Nanobody mutations against a halobacterial UspA-related protein

A glutamate on an exposed strand lay at the center of this site, flanked by helices bearing both hydrophobic and charged side chains. The target was a universal stress protein UspA-related nucleotide-binding protein from Halobacteria, possibly a single domain of it. All structures and binding effects described here were computed, and none was measured.

Target sequence: MEIWTKQIIVPVDSSEQSTKALTYAVEEEPDAELTLIHAYGLDAHAGRGAVVQPTSEAIDASEEQAKEVLAAAQDVAVDAGHDGTIETVAEVGDPEKVITAHAEDVDAVYIGSHGRKGTARVLLGSVAEKVVRRAPVPVTVVK

Starting nanobody: QVQLQESGGGLVQPGGSLRLSCAASGTIARIYSMGWYRQAPGKERELVASIFYGDIIFYAESVEGRFTISRDNVKNTLYLQMNSLKPEDTAMYYCRDYSRSSWGQGTQVTVSS

A model of the two together, with the target as the first chain:
């Protein structure tokens, strides 16, 4: 290995705040190896509630919805001028746990201050707060 | 790019056992969300078992109680222990990485008397 390229992750959802964090990350690290990560749930996407076990159709549908979020985020990164590699990762699980687990493999995290339901009175959403507390690498919270 | 390579398929008599492996390469990052699918001749590819972050596991009804999915996150390797094999289990078995939407090349399992 002759060249060290910084590796960063940016958690994404369909929110304005995740888009701002992604744009900022690309502006700061245009040459980094970028991983876009989206955490999702099977029961929420399947529309089956607390069913004992999701069907293969429900798993596939949830994965497809996650791929759409990641594709949109990839377009944002490209449009913002990212020159490095872009990888997309979809994971089932609690966002803070999924993000923290993947942070072990990178140099830094860029995350929005709020998710889809951010409020003007709260400076830091619960996912971002937990990631700041638990991630083993520097975390930049983007407002 | 993540590359998936299945192994462990073969010919076995009804009632027998096989252990499939799927090794992921091309990344040192851990891979959490993976599954096994199979496709018999003339049939559509179908889910066999899935495993997700936190060891959340799902099985198709046709294999529950006979097959066991597991993984080694350090080696990025997915396993399928197949016991009490039946002729109906004859298929090409594929590994899937849900996180990156990747498929392996497949390994053939043939259950024949």
């Amino acid at each position: 290995m002759e060249i060290w390229t910084k590796q960063i992750i940016v958690p994404v959802d369909s929110s304005e705040q995740s888009t701002k964090a992604l744009t900022y990350a690309v502006e700061e690290e245009p040459d980094a190896e970028l991983t876009l990560i989206h955490a999702y749930g099977l029961d929420a996407h399947a529309g089956r509630g607390a069913v004992v076990q999701p069907t293969s159709e429900a798993i596939d549908a949830s994965e497809e919805q996650a791929k759409e979020v990641l594709a949109a985020a990839q377009d944002v990164a490209v449009d913002a001028g990212h020159d490095g590699t872009i990888e997309t990762v979809a994971e089932v699980g609690d966002p803070e746990k999924v993000i923290t687990a993947h942070a072990e493999d990178v140099d830094a995290v860029y995350i929005g201050s709020h998710g889809r339901k951010g409020t003007a009175r709260v400076l830091l959403g619960s996912v971002a707060e937990k990631v700041v507390r638990r991630a083993p690498v520097p975390v930049t919270v983007v407002k | 790019q993540v590359q998936l390579q299945e192994s462990g398929g073969g010919l076995v008599q009804p009632g027998g056992s096989l252990r499939l492996s799927c090794a992921a390469s091309g990344t040192i990052a851990r891979i959490y969300s993976m599954g096994w699918y199979r496709q018999a001749p003339g049939k559509e590819r179908e889910l066999v078992a899935s495993i997700f972050y936190g060891d959340i596991i799902f099985y198709a009804e046709s294999v529950e109680g006979r097959f066991t999915i597991s993984r080694d996150n350090v080696k990025n390797t997915l396993y399928l222990q197949m016991n009490s094999l039946k002729p109906e289990d004859t298929a090409m078995y594929y590994c899937r990485d849900y996180s990156r939407s990747s498929w392996g090349q497949g390994t053939q399992v043939t259950v024949s008397s």

Numbering is sequential along each chain rather than by an antibody scheme. Every mutation was made in the binder and compared with the template, meaning the best design up to that point.

Trial 1. Phe52Tyr added a hydroxyl to a CDR2 ring that rested against target Leu42, Ile59 and Val92. The mutant's predicted binding was diminished. The tyrosine kept Leu42 and Val92, but both it and binder Tyr98 lost Ile59. A polar tip probably suited this hydrophobic patch poorly.

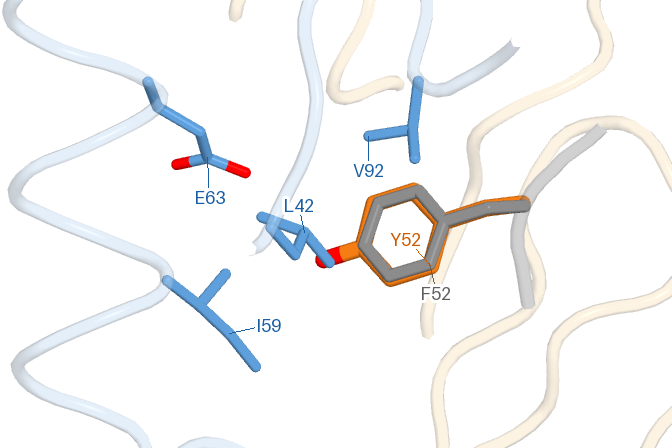
Phe52Tyr near target Leu42, Ile59 and Val92, with the old side chain gray, the new one orange and target residues blue. The close-ups each come from a single predicted structure, whose polar contacts are dashed; some don't hold up in repeat predictions, and the text doesn't count them.

Trial 2. Phe52Leu replaced the same ring with a smaller, branched hydrocarbon. The model suggested that this hindered recognition. Leucine made no stable contact with the target, so hydrophobicity alone seemed insufficient without the reach of the ring.

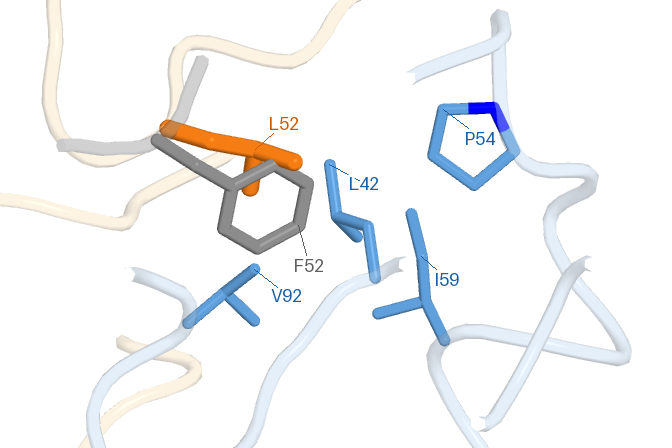
Phe52Leu with target Leu42, Pro54, Ile59 and Val92.

Trial 3. Tyr53Gln changed a CDR2 ring that lay on target Lys97, Val98 and Ala101. The variant was predicted to bind worse and was dropped. Glutamine touched target Glu91 and Val98 and hydrogen-bonded to the Lys97 backbone, but lost Ala101. The new bond apparently did not repay the loss of a broad nonpolar face.

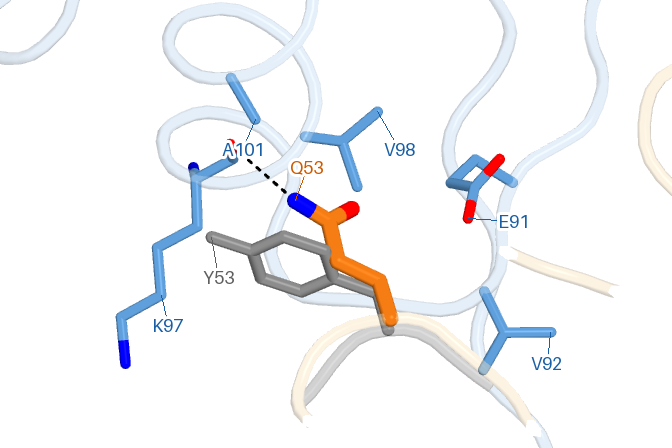
Tyr53Gln with target Glu91, Lys97, Val98 and Ala101.

Trial 4. Phe58Tyr extended the CDR2 ring covering target loop residues Leu42, Gln53 and Pro54. The computed effect was about neutral, and the template stood. Tyrosine retained all three contacts, suggesting room for a hydroxyl but no benefit from it.

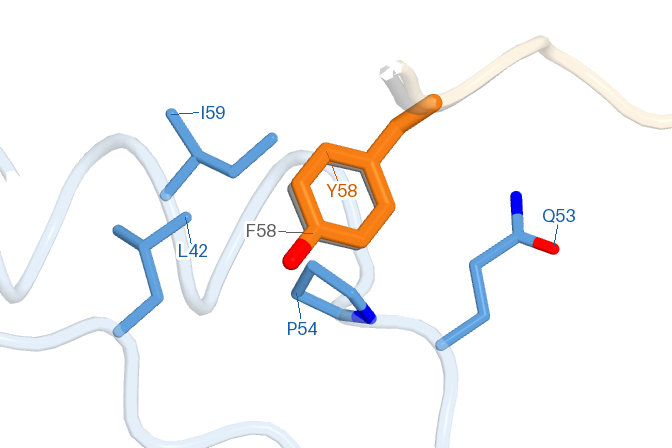
Phe58Tyr with target Leu42, Gln53 and Pro54.

Trial 5. Phe58Asn put a short amide in place of that ring. Predicted binding after the change was reduced. Of the three target residues, asparagine reached only Pro54, and it was probably too small and polar to cover the loops.

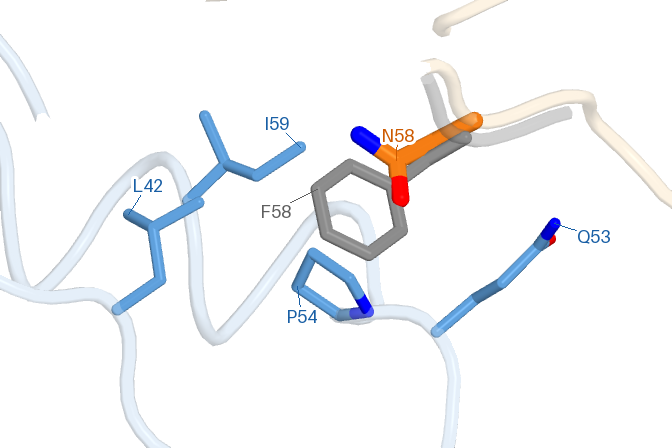
Phe58Asn beside target Leu42, Gln53 and Pro54.

Trial 6. Phe58Met offered the same loops a flexible hydrophobic chain. It weakened modelled binding. Methionine held target Leu42 and Pro54 but missed Gln53. Taken together, the variants at this position pointed to a preference for a flat aromatic surface.

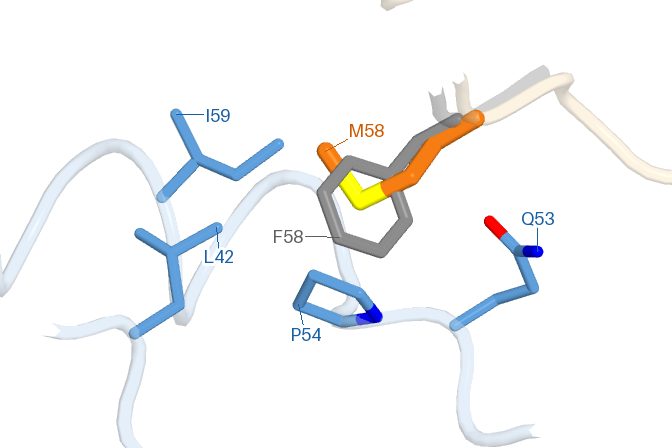
Phe58Met near target Leu42, Gln53 and Pro54.

Trial 7. Tyr32Ser shortened a CDR1 residue that spanned target Glu91, Ala101 and His102. The mutant's predicted binding was greatly diminished. The complex could not be modelled with confidence, so no new contacts could be assigned. The ring had plausibly anchored CDR1 between strand and helix.

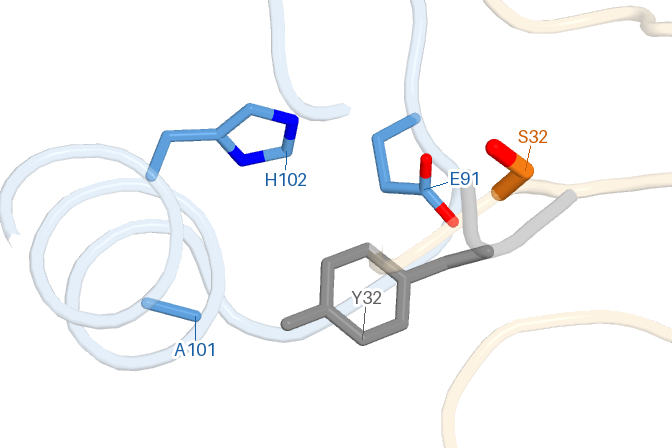
Tyr32Ser with target Glu91, Ala101 and His102.

Trial 8. Arg96His/Ser99Ile changed two CDR3 residues. Arg96 had formed a salt bridge with target Glu63, close to the like charge of Lys67, while Ser99 had hydrogen-bonded to the target's Ala90 backbone and to Glu91. The model suggested that the pair severely hindered recognition. No reliable binding arrangement emerged. Lost charge or added bulk beside the strand could have been responsible, and the two could not be separated.

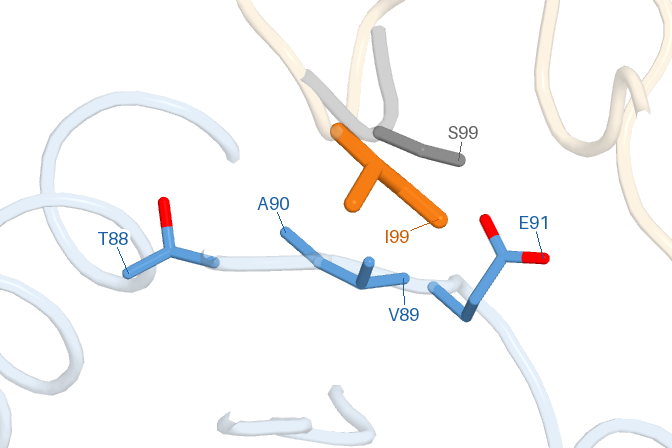
Ser99Ile, laid onto the earlier design's pose, with target Thr88, Val89, Ala90 and Glu91.

Trial 9. Ala29Gln lengthened a CDR1 residue that only grazed target Asp105. The variant was predicted to bind better and became the template. Glutamine hydrogen-bonded to target His102, and binder Ile28 gained contact with target Gln7, although binder Tyr37 lost its bond to target Asp60. The longer polar chain probably reached a helix surface that alanine had left unused.

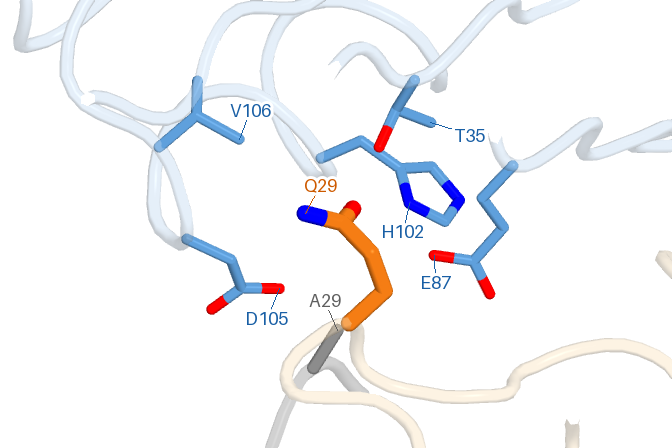
Ala29Gln with target His102, Asp105 and Val106.

Trial 10. Ser99Pro altered the CDR3 residue that touched target Val89 and hydrogen-bonded to Ala90 and Glu91. The computed effect was highly unfavorable. Proline kept Val89 and a backbone-to-backbone bond with Ala90, but the other bonds disappeared, as did target contacts from binder Thr27, Tyr32 and Ser101. Its rigid ring and missing backbone NH likely fitted poorly against the strand.

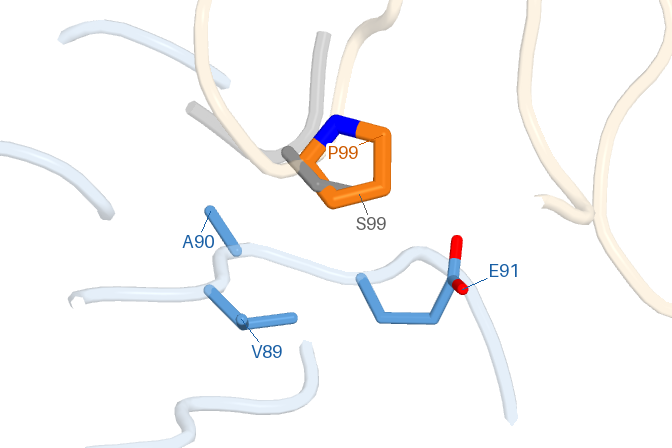
Ser99Pro with target Val89, Ala90 and Glu91.

Trial 11. Gln29Asn/Arg96Ala shortened both the residue bonded to target His102 and the one paired with target Glu63. Predicted binding afterward was sharply reduced. The binder's placement was too uncertain to read contacts from. This trial shared the loss of Arg96 with trial 8, which cast suspicion on the missing salt bridge without isolating it.

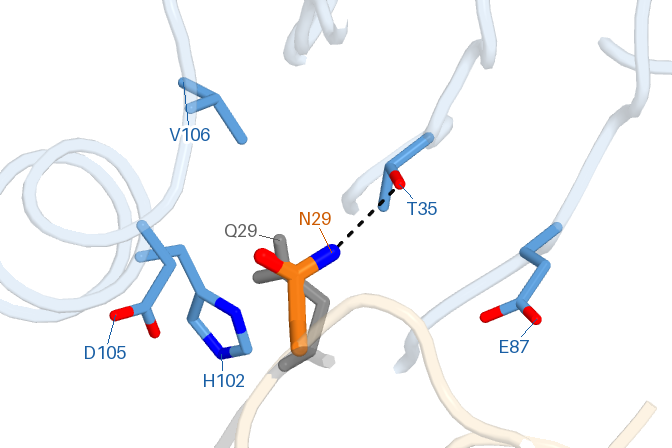
Gln29Asn with target His102, Asp105 and Val106.

Trial 12. Arg100Asn neutralized the CDR3 residue that formed a salt bridge with target Glu87. It weakened modelled binding considerably. Asparagine merely brushed target Thr88, and binder Arg30 lost its links to target Glu104 and Asp105. A long, positive side chain seemed necessary to hold this acidic end of the site.

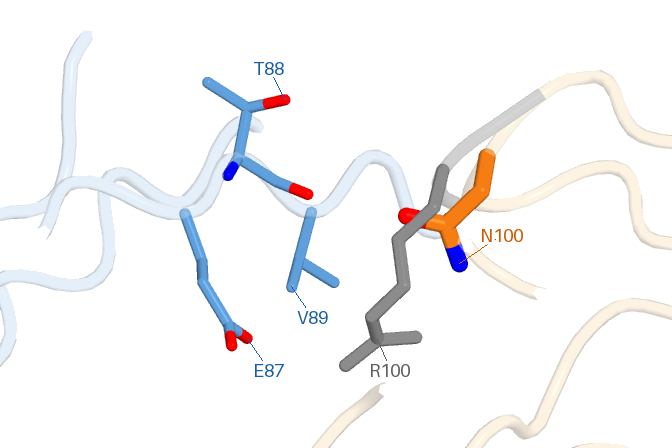
Arg100Asn with target Glu87, Thr88 and Val89.

Trial 13. Tyr98Arg/Ser99Ala replaced a CDR3 ring lying on target Ile59 and the serine that engaged target Val89, Ala90 and Glu91. The mutant's predicted binding was enhanced, and it became the template. Arg98 formed salt bridges with target Asp60 and Glu63, while Ala99 kept only the backbone pairing with Ala90. Binder Phe58 picked up target Ile59, and binder Gln29 traded target His102 for Asp105. Added positive charge plausibly suited the acidic helix, but neither mutation could be credited alone.

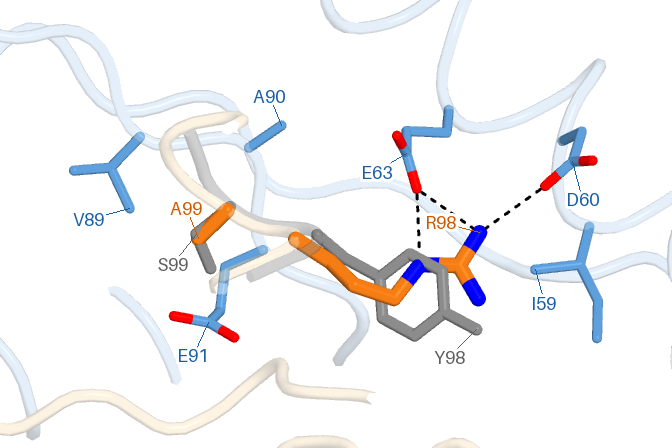
Tyr98Arg/Ser99Ala with target Asp60, Glu63, Ala90 and Glu91.

Trial 14. Tyr53Phe removed the hydroxyl from a ring that in this template touched target Lys97 and Ala101. The model suggested that this enhanced recognition, so it was carried forward. Phenylalanine kept both contacts and added target Glu91 and Val98. Binder Tyr32 gained a hydrogen bond to the target's Ala101 backbone, and binder Leu47 and Phe52 reached target Ile59, though binder Arg98 lost target Asp60. The plain ring probably settled more snugly between strand and helix.

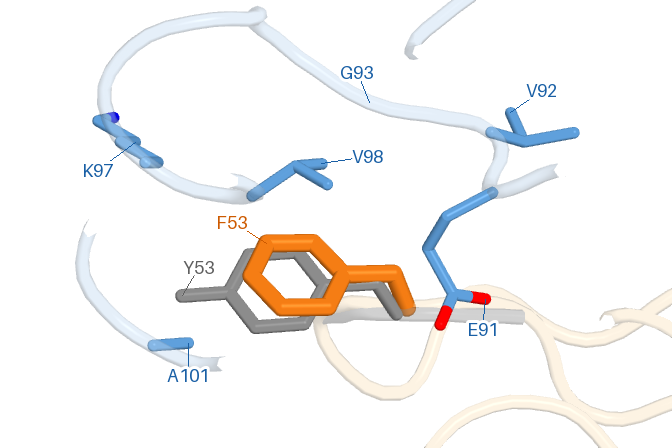
Tyr53Phe with target Glu91, Lys97, Val98 and Ala101.

Trial 15. Phe53Glu placed an acid where the ring had met target Glu91, Lys97, Val98 and Ala101. The variant was predicted to bind far worse and was dropped. Glutamate made only a faint contact with target Val92 and no salt bridge with Lys97. Lost packing was a likely cause, perhaps compounded by repulsion from Glu91.

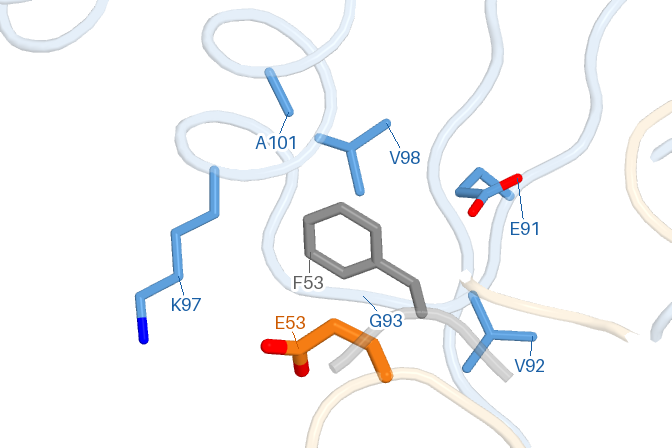
Phe53Glu with target Glu91, Val92, Lys97 and Val98.

Trial 16. Phe53Gln exchanged the same ring for a neutral amide. The computed effect was strongly unfavorable. Glutamine only skimmed target Val92, Gly93, Lys97 and Val98, and binder Tyr32 lost its bond to the target's Ala101 backbone. With no charge introduced, the missing aromatic surface was the simplest explanation, as in trial 3.

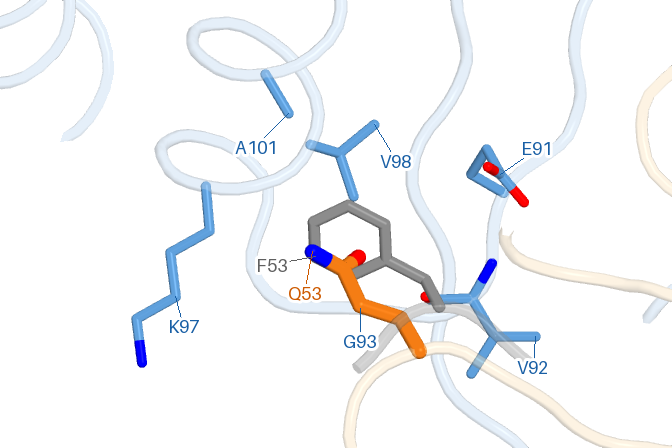
Phe53Gln with target Val92, Gly93, Lys97 and Val98.

Trial 17. Tyr32Asn replaced the CDR1 ring that lay against target Ala101 and His102 and hydrogen-bonded to the Ala101 backbone. Predicted binding after the change was much reduced. Asparagine scarcely reached target Glu91 and His102, and polar contacts gained by binder Arg30, Tyr37 and Arg98 did not compensate. Like serine, it appeared too small to fill the space.

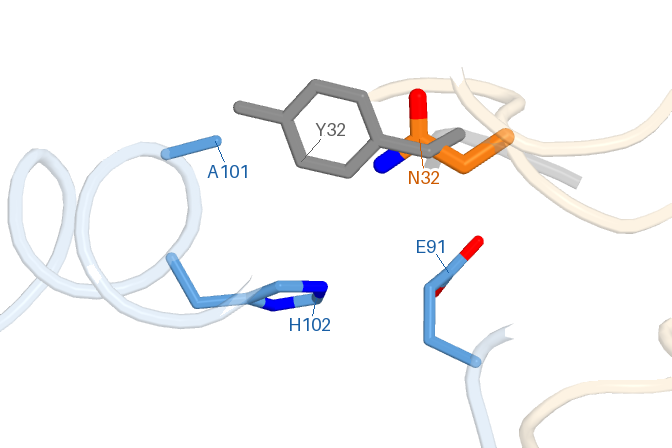
Tyr32Asn with target Glu91, Ala101 and His102.

The best design was that of trial 14, carrying Ala29Gln/Tyr53Phe/Tyr98Arg/Ser99Ala. It was predicted to bind far better than the starting nanobody, with a confidently modelled interface.

Final sequence: QVQLQESGGGLVQPGGSLRLSCAASGTIQRIYSMGWYRQAPGKERELVASIFFGDIIFYAESVEGRFTISRDNVKNTLYLQMNSLKPEDTAMYYCRDRARSSWGQGTQVTVSS

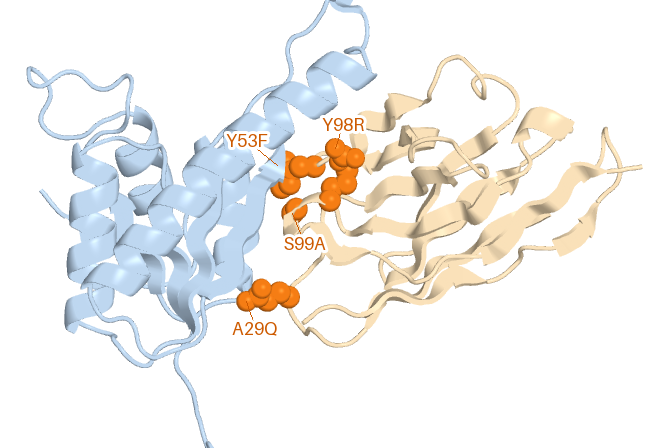
The final complex, with the target pale blue, the binder pale orange and side chains that differ from the start as orange spheres.

The predictions favored four aromatic residues on the binder. Tyr32 lay against target Ala101 and His102, Phe52 covered target Leu42, Ile59 and Val92, and Phe53 sat among target Glu91, Lys97, Val98 and Ala101. Binder position 58, which finished against target Gln53, Ser56 and Ile59, accepted either phenylalanine or tyrosine, whereas 52 and 53 preferred the ring without a hydroxyl.

Around these rings, the predictions favored positive charge facing the target's acids, with binder Arg100 at Glu87 and binder Arg96 and Arg98 at Glu63. The evidence for the latter two came only from double mutations. Glutamine was preferred to alanine at binder position 29, and serine or alanine at 99 allowed backbone pairing with target Ala90. The changes to avoid, on these predictions, were nonaromatic replacements for any of the four rings, proline at 99, and loss of the arginine at 100 or, less certainly, at 96.